Designing a minibinder for KDO 8-phosphate phosphatase

The target is 3-deoxy-D-manno-octulosonate 8-phosphate phosphatase from Bacteroidota.

Target sequence: MGTIKKILSTIDTFVFDIDGVLTDGTVLVTEKGDHLRSFDVKDGYAIFHALRKGYRIIVISGGDSYGVRHRLNYLGVRHIYLGVEDKLKALREILKKLSADPQKTSYMGDDMPDLGVMSFVALPSAPCDAIEEILSVCKFKSSKPGGKGAARELIEKVMKVQGRWVNGGKVNW

Starting binder: RSNFEVALEASILADKALEKGIGLFSWVRDDKLYIVINSGDEKDAKVFDLDVVIDESLIERFKQ

Backbone model:
Amino acid sequence: MGTIKKILSTIDTFVFDIDGVLTDGTVLVTEKGDHLRSFDVKDGYAIFHALRKGYRIIVISGGDSYGVRHRLNYLGVRHIYLGVEDKLKALREILKKLSADPQKTSYMGDDMPDLGVMSFVALPSAPCDAIEEILSVCKFKSSKPGGKGAARELIEKVMKVQGRWVNGGKVNW
Amino acid sequence: RSNFEVALEASILADKALEKGIGLFSWVRDDKLYIVINSGDEKDAKVFDLDVVIDESLIERFKQ
């Protein structure tokens, strides 16, 4: 059965791109030359909560986002892979080494480097402002833009379907 | 080993450390592996060349 609800019920691993997914894709440059990114606080809580509940979180980026690493480490994320040119090849190797199942994995991306990954995972996902090529192949399309709650919406949806979002069981209305 | 492969091995070690209640975080930068244990304070990171053997014995080197 390939219904979206069935897929959501099986997810144990969330994979995210950084720019355009966990961020809005902008960079604030300071007079000292720092390159800052905004990280959504509600995405942060969702990531922290999922980790506490035993979900795997993996972050893969083609870009140089070392400043964001500190924030992600603070949330408890241990799998952060930067400077990755071939995201599909990287994700295949990561999941294999972790004995994680691509058919229990979601991937949220927003742009052409993410396209190859979309056919590899059970739940290809995107923020609402992803490019058309990505949106056309996604099974989960967030109502939120990148860096504005898209990751939170996916995590929350999966965890609610599985009865793990609210401590003590399924979400009451 | 590539920078990616080292990062992957170190992240797997971090998972194993967590099972033992040890907070391990790692990153690869400028062809070096950085590891911090139990503080989150980057000034306390130990720095390794990329040919370092990454297994649970590496954690014992932080007890010195």
């Amino acid at each position: 059965m390939g219904t979206i609800k069935k897929i959501l019920s099986t997810i144990d691993t969330f994979v995210f791109d950084i720019d355009g997914v966990l961020t809005d894709g902008t960079v604030l440059v300071t007079e000292k030359g720092d390159h800052l990114r905004s990280f959504d606080v509600k995405d942060g809580y969702a990531i922290f909560h999922a980790l506490r509940k035993g979900y795997r979180i993996i972050v893969i980026s083609g870009g140089d986002s070392y400043g964001v690493r500190h924030r992600l480490n603070y949330l408890g994320v241990r799998h952060i892979y930067l400077g990755v040119e071939d995201k599909l090849k990287a994700l295949r190797e990561i999941l294999k080494k972790l004995s994680a199942d691509p058919q229990k994995t979601s991937y949220m991306g927003d742009d052409m480097p993410d396209l190859g990954v979309m056919s590899f995972v059970a739940l290809p996902s995107a923020p609402c402002d992803a490019i058309e090529e990505i949106l056309s192949v996604c099974k989960f399309k967030s109502s939120k833009p990148g860096g504005k709650g898209a990751a939170r919406e996916l995590i929350e949806k999966v965890m609610k379907v599985q009865g793990r979002w609210v401590n003590g069981g399924k979400v009451n209305w | 080993r590539s920078n990616f492969e080292v990062a992957l091995e170190a992240s797997i070690l971090a998972d194993k450390a967590l099972e033992k209640g040890i907070g391990l975080f790692s990153w690869v930068r400028d062809d070096k592996l950085y590891i911090v244990i139990n503080s989150g304070d980057e000034k306390d990171a130990k720095v390794f060349d990329l040919d370092v053997v990454i297994d649970e014995s590496l954690i014992e080197r932080f007890k010195q």

Every structure and binding outcome here is computed, not measured.

1. Problem: What do the binder edits F4E and D15G do to affinity for the target? Solution: They lower predicted affinity sharply, leaving no reliable pose. In the baseline (the best design so far), both positions lie on the binder's first helix. F4 rests against target Y81, A90, E93 and I94, while D15 hydrogen-bonds to target H79. Glutamate brings charge to a largely hydrophobic patch and glycine has no side chain to bond with, so either could be responsible.

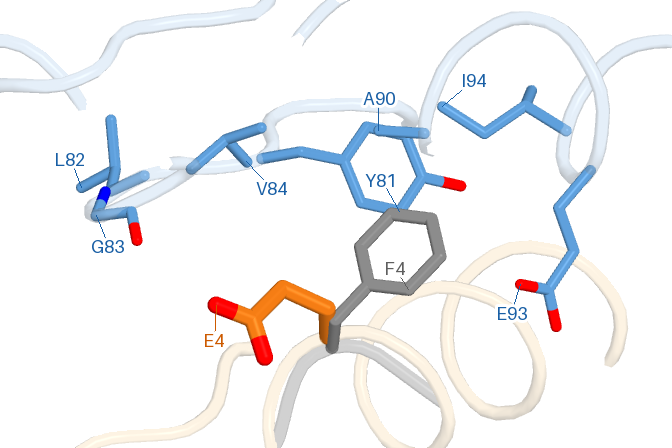
F4E overlaid on the baseline pose near target Y81, A90, E93 and I94, with the old side chain gray, the new one orange and target residues blue. These views use one predicted model apiece and draw its polar contacts as dashes; the text follows the consensus of the predictions, so the two can differ.

2. Problem: Are L8Y and L24N harmful or helpful to the complex? Solution: Very harmful, the prediction says, with no convincing placement of the binder. L8, on the helix, nestles among target Y81, E93, I94 and K97, while L24, on the first strand, only grazes target R78. Crowding by tyrosine is plausible, though the edits are not separated.

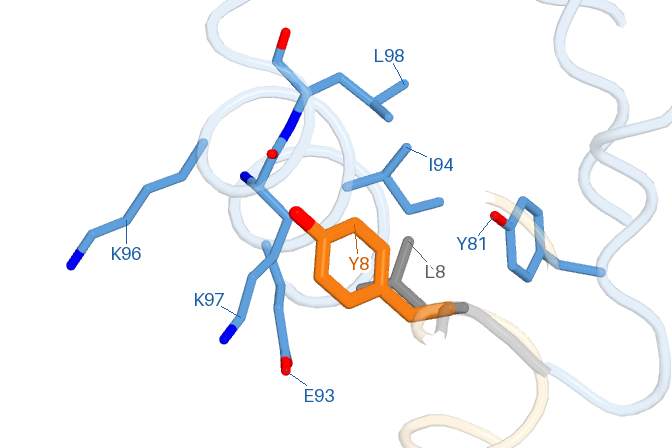
L8Y overlaid on the baseline pose near target Y81, E93, I94 and K97.

3. Problem: If A7I and L8R were made, would binding suffer? Solution: Yes, predicted binding suffers badly and the pose becomes uncertain. The binder's small A7 lies against target Y81, where branched isoleucine may not fit. Arginine at position 8 would also put a positive charge beside target I94 and K97.

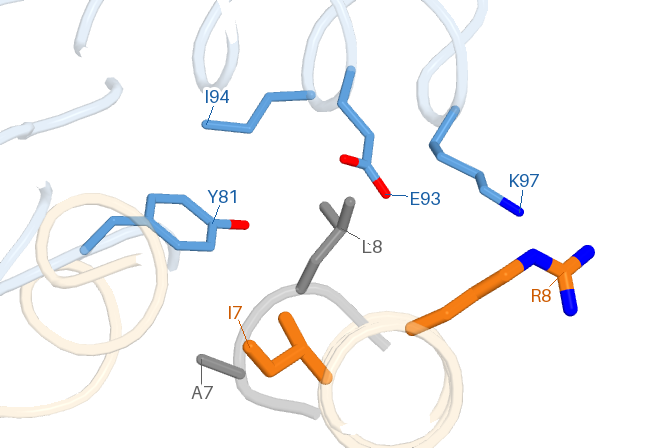
L8R and A7I overlaid on the baseline pose near target Y81, E93, I94 and K97.

4. Problem: Does the variant with A14H and E42L bind less well than the baseline? Solution: Yes, far less well in the model, which finds no dependable pose. Helix residue A14 touches target R78, and loop residue E42 forms a salt bridge with target R69. Histidine may crowd the first contact, and leucine cannot make the second.

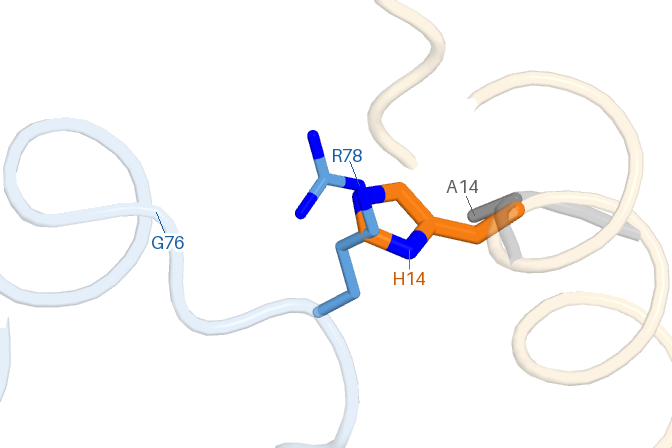
A14H overlaid on the baseline pose near target G76 and R78.

5. Problem: What do S11E and R29Y mean for target engagement? Solution: Probably much weaker engagement, with no trustworthy pose predicted. On the helix, S11 hydrogen-bonds to the backbone of target R78 and touches H79. On the strand, R29 leans on target Y66. Glutamate lacks serine's hydrogen-bond donor, which may matter, but R29Y could contribute too.

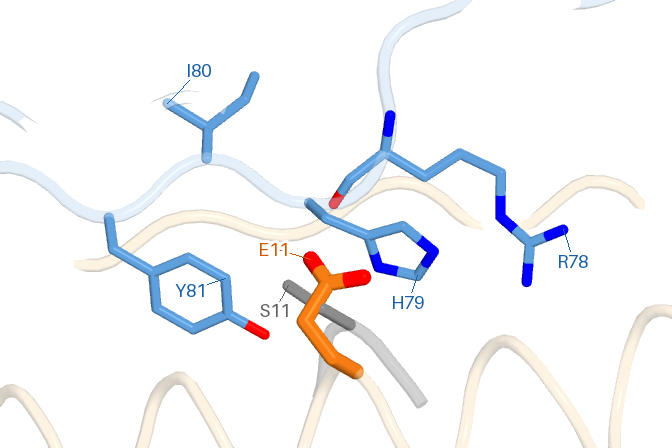
S11E near target R78, H79 and Y81.

6. Problem: How do L8F and I12K affect affinity? Solution: Predicted affinity falls steeply, and the binder finds no clear position. Phenylalanine keeps position 8 hydrophobic but may be too broad for the space beside target Y81 and I94. One helical turn along, I12 brushes target H79, K97 and L98, so lysine there might be repelled by K97.

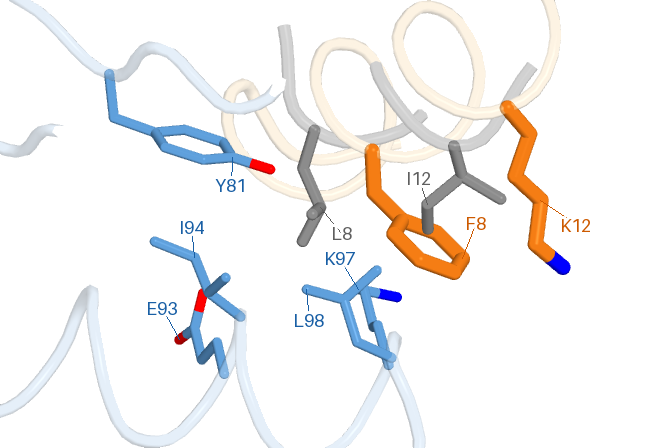
L8F and I12K near target Y81, I94, K97 and L98.

7. Problem: Does L18K harm or help the complex? Solution: It helps greatly in the prediction, and this variant becomes the baseline. Helix residue L18 lies against target R78, and lysine's long chain keeps that contact while bringing two positive charges close together. That would normally cost something, so the contacts do not explain the gain.

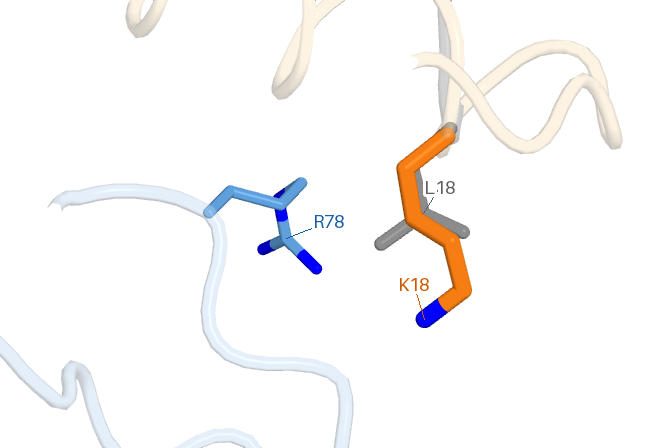
L18K beside target R78.

8. Problem: Would binding suffer with L8F and S11W? Solution: Yes, severely, according to a prediction that settles on no firm pose. The binder's L8 fits against target Y81, I94 and K97, and S11 reaches the backbone of target R78. Large rings at both positions may hold the helix away from the surface.

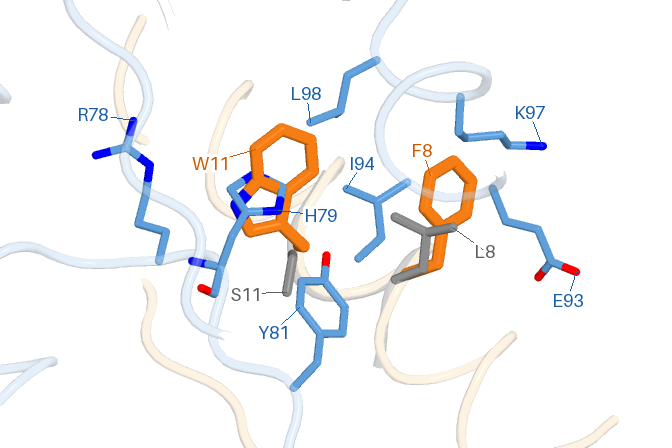
L8F and S11W overlaid on the baseline pose near target R78, H79, Y81, I94 and K97.

9. Problem: Does the variant with F4R and K18D bind less well than the baseline? Solution: Yes, its modelled binding is far poorer, with no credible pose. Arginine removes the binder's ring from the patch around target Y81 and I94. Aspartate might attract target R78, but has less chain to lay against it than K18. The cost of each edit is unknown.

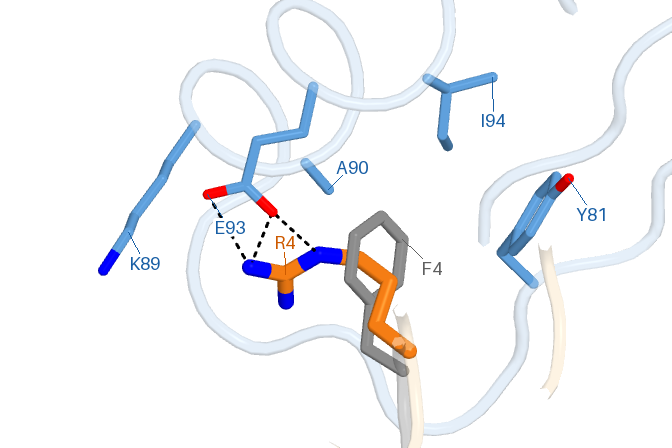
F4R near target Y81, A90, E93 and I94.

10. Problem: What follows from L24M for target engagement? Solution: Probably no change, so the baseline stays. Both leucine and methionine make only glancing contact with target R78 in the model, as suits a conservative swap at the edge of the interface.

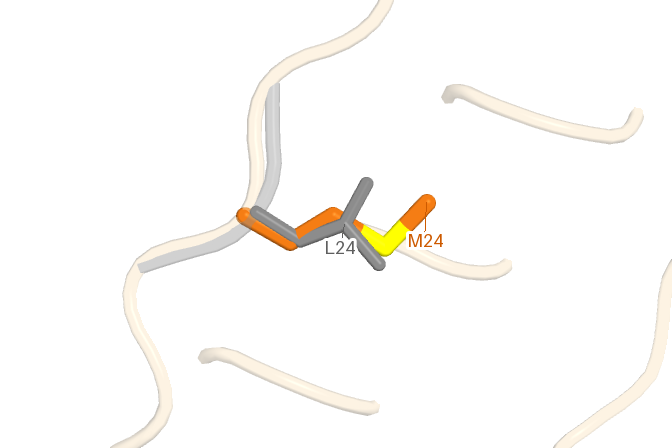
L24M, with no target residue near enough to draw.

11. Problem: What does S11N do to affinity? Solution: It leaves predicted affinity about the same and is not kept. Asparagine preserves serine's hydrogen bond to the backbone of target R78 and its contact with H79. It also packs against target R78 and Y81 and hydrogen-bonds to Y81. A compact donor seems to suit this position, but the extra contacts bring no clear gain.

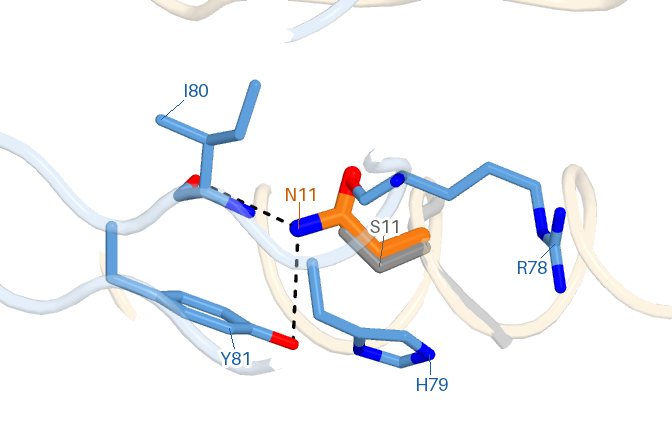
S11N near target R78, H79 and Y81.

12. Problem: Are A14F and F25Y harmful or helpful? Solution: Strongly harmful in the model, where the pose is no longer reliable. Helix residue A14 and strand residue F25 both touch target R78, and F25 also covers target N73 and G76. A new ring at 14 or an added hydroxyl at 25 may overfill this shared space.

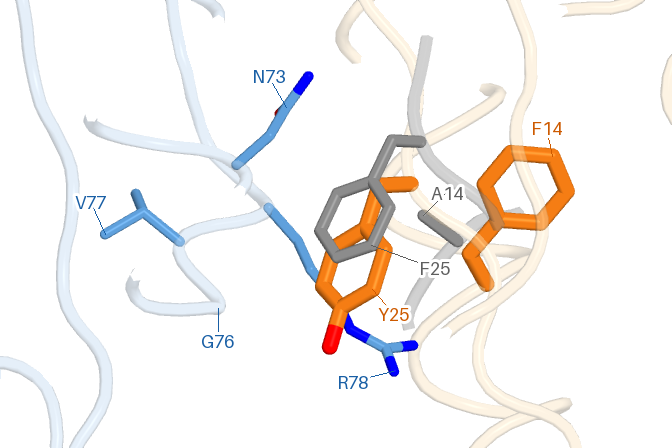
F25Y and A14F near target N73, G76 and R78.

13. Problem: If A7L and D15Q were made, would binding suffer? Solution: Yes, predicted binding drops heavily and no clear pose emerges. In the current baseline, D15 forms a salt bridge with target R78 as well as its hydrogen bond to H79. Neutral glutamine cannot keep that bridge, and leucine at 7 may crowd target Y81.

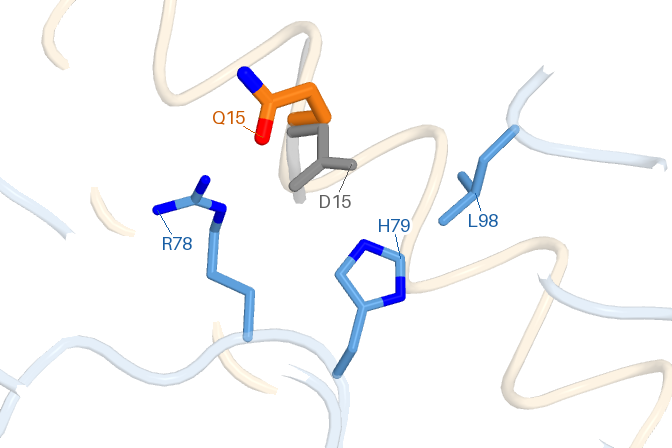
D15Q overlaid on the baseline pose near target R78, H79 and L98.

14. Problem: Does the variant with I12E and F25H bind less well than the baseline? Solution: Yes, it is expected to bind much less well, and its placement is uncertain. The binder's I12 now rests on target L98, and F25 on target N73, G76 and R78. Both replacements are more polar, so lost hydrophobic contact is a reasonable guess.

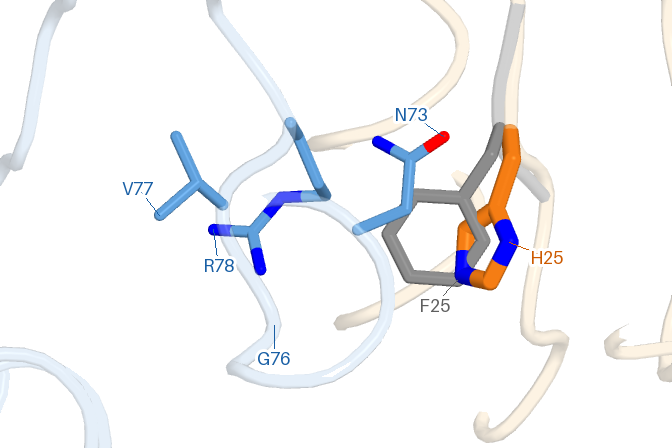
F25H overlaid on the baseline pose near target N73, G76 and R78.

15. Problem: What is the consequence of E9D and I37K for target engagement? Solution: Probably stronger engagement, and both edits enter the baseline. Helix residue E9 has no lasting target contact, whereas the shorter D9 forms a salt bridge with target K97. Position 37, on the second strand, makes no steady contact before or after, and E42 loses its bridge to target R69. The new bridge may explain the predicted gain, but neither edit is tested alone.

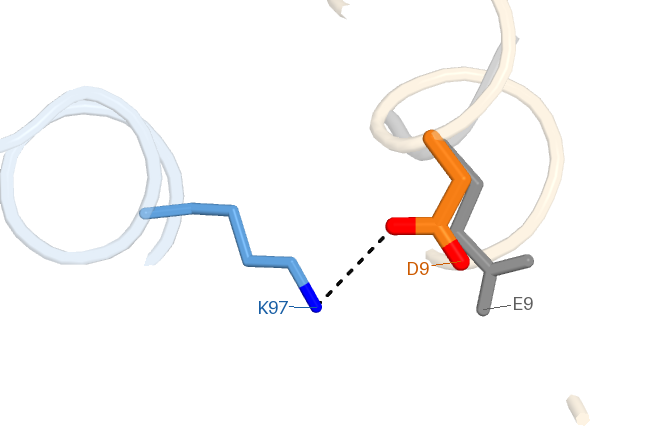
E9D beside target K97.

16. Problem: How does G23N change affinity? Solution: Predicted affinity stays about level, and the baseline stands. Loop residue G23 has no steady target contact, while asparagine hydrogen-bonds to target R78, as does the backbone of binder L24. However, D15 loses its salt bridge to that arginine, so the changes may cancel.

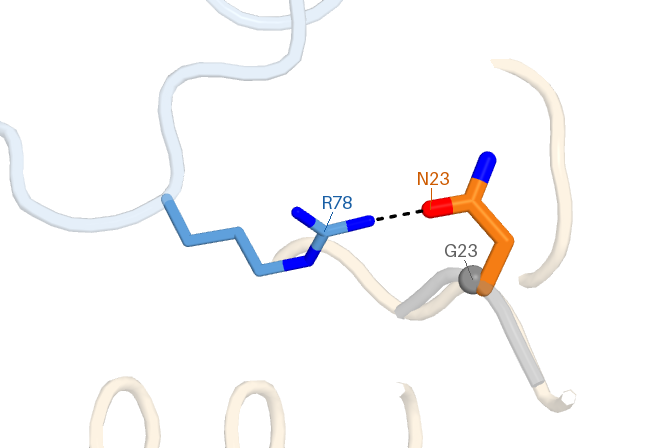
G23N beside target R78.

17. Problem: Do F4M and A7K harm or help the complex? Solution: They do substantial harm to predicted binding. M4 keeps phenylalanine's contacts with target Y81, A90 and I94 but loses E93. K7 still touches target Y81 and adds a hydrogen bond to the backbone of target L82. Elsewhere, binder R29 comes close to target R69. Poorer packing and this repulsion may outweigh the new bond.

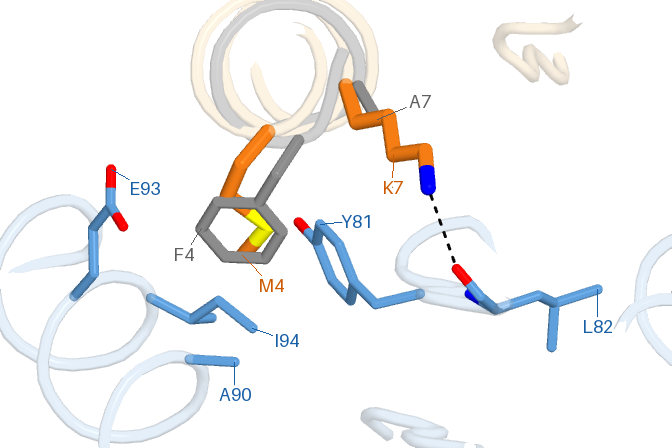
F4M and A7K near target Y81, L82, A90, E93 and I94.

18. Problem: Would binding suffer with G23N and R29K? Solution: No, predicted binding improves, and both edits are kept. N23 again hydrogen-bonds to target R78 as D15 gives up its salt bridge. Since G23N alone is neutral, R29K seems to matter, by itself or in combination. Neither R29 in this baseline nor K29 touches the target steadily, so the contacts leave the reason open.

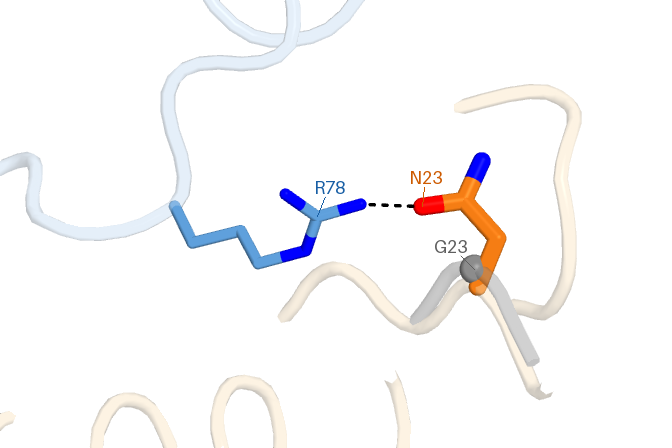
G23N beside target R78.

The best design carries E9D, L18K, G23N, R29K and I37K. It has a confidently modelled interface and is predicted to bind far better than the start.

Final binder: RSNFEVALDASILADKAKEKGINLFSWVKDDKLYIVKNSGDEKDAKVFDLDVVIDESLIERFKQ

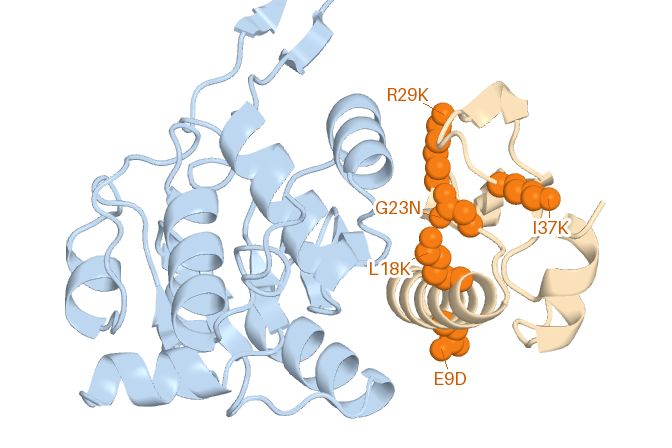
The final complex, with the target pale blue, the binder pale orange and side chains that differ from the start as orange spheres.

What does this target want from a binder? The predictions favor a helix with closely fitting hydrophobic side chains: F4, A7 and L8 around target Y81 and I94, and I12 against target K97 and L98. Binder position 11 suits a compact donor, serine or asparagine, for the backbone of target R78. D15 bonds to target H79, and D9 pairs with target K97.

Around target R78, the favored binder has a small A14, a hydrophobic ring in F25, a polar N23 and, despite its charge, K18, the only edit to give a predicted gain alone. Binder W27 and the loop from G40 to E42 complete the interface at target Y66, R69 and H70.

The predictions argue against bulkier side chains at binder positions 7, 8 and 14, large rings or glutamate at 11, replacing F4 or D15, and adding polarity at 12 or 25. All these warnings come from paired edits, so the blame on any one position remains an inference.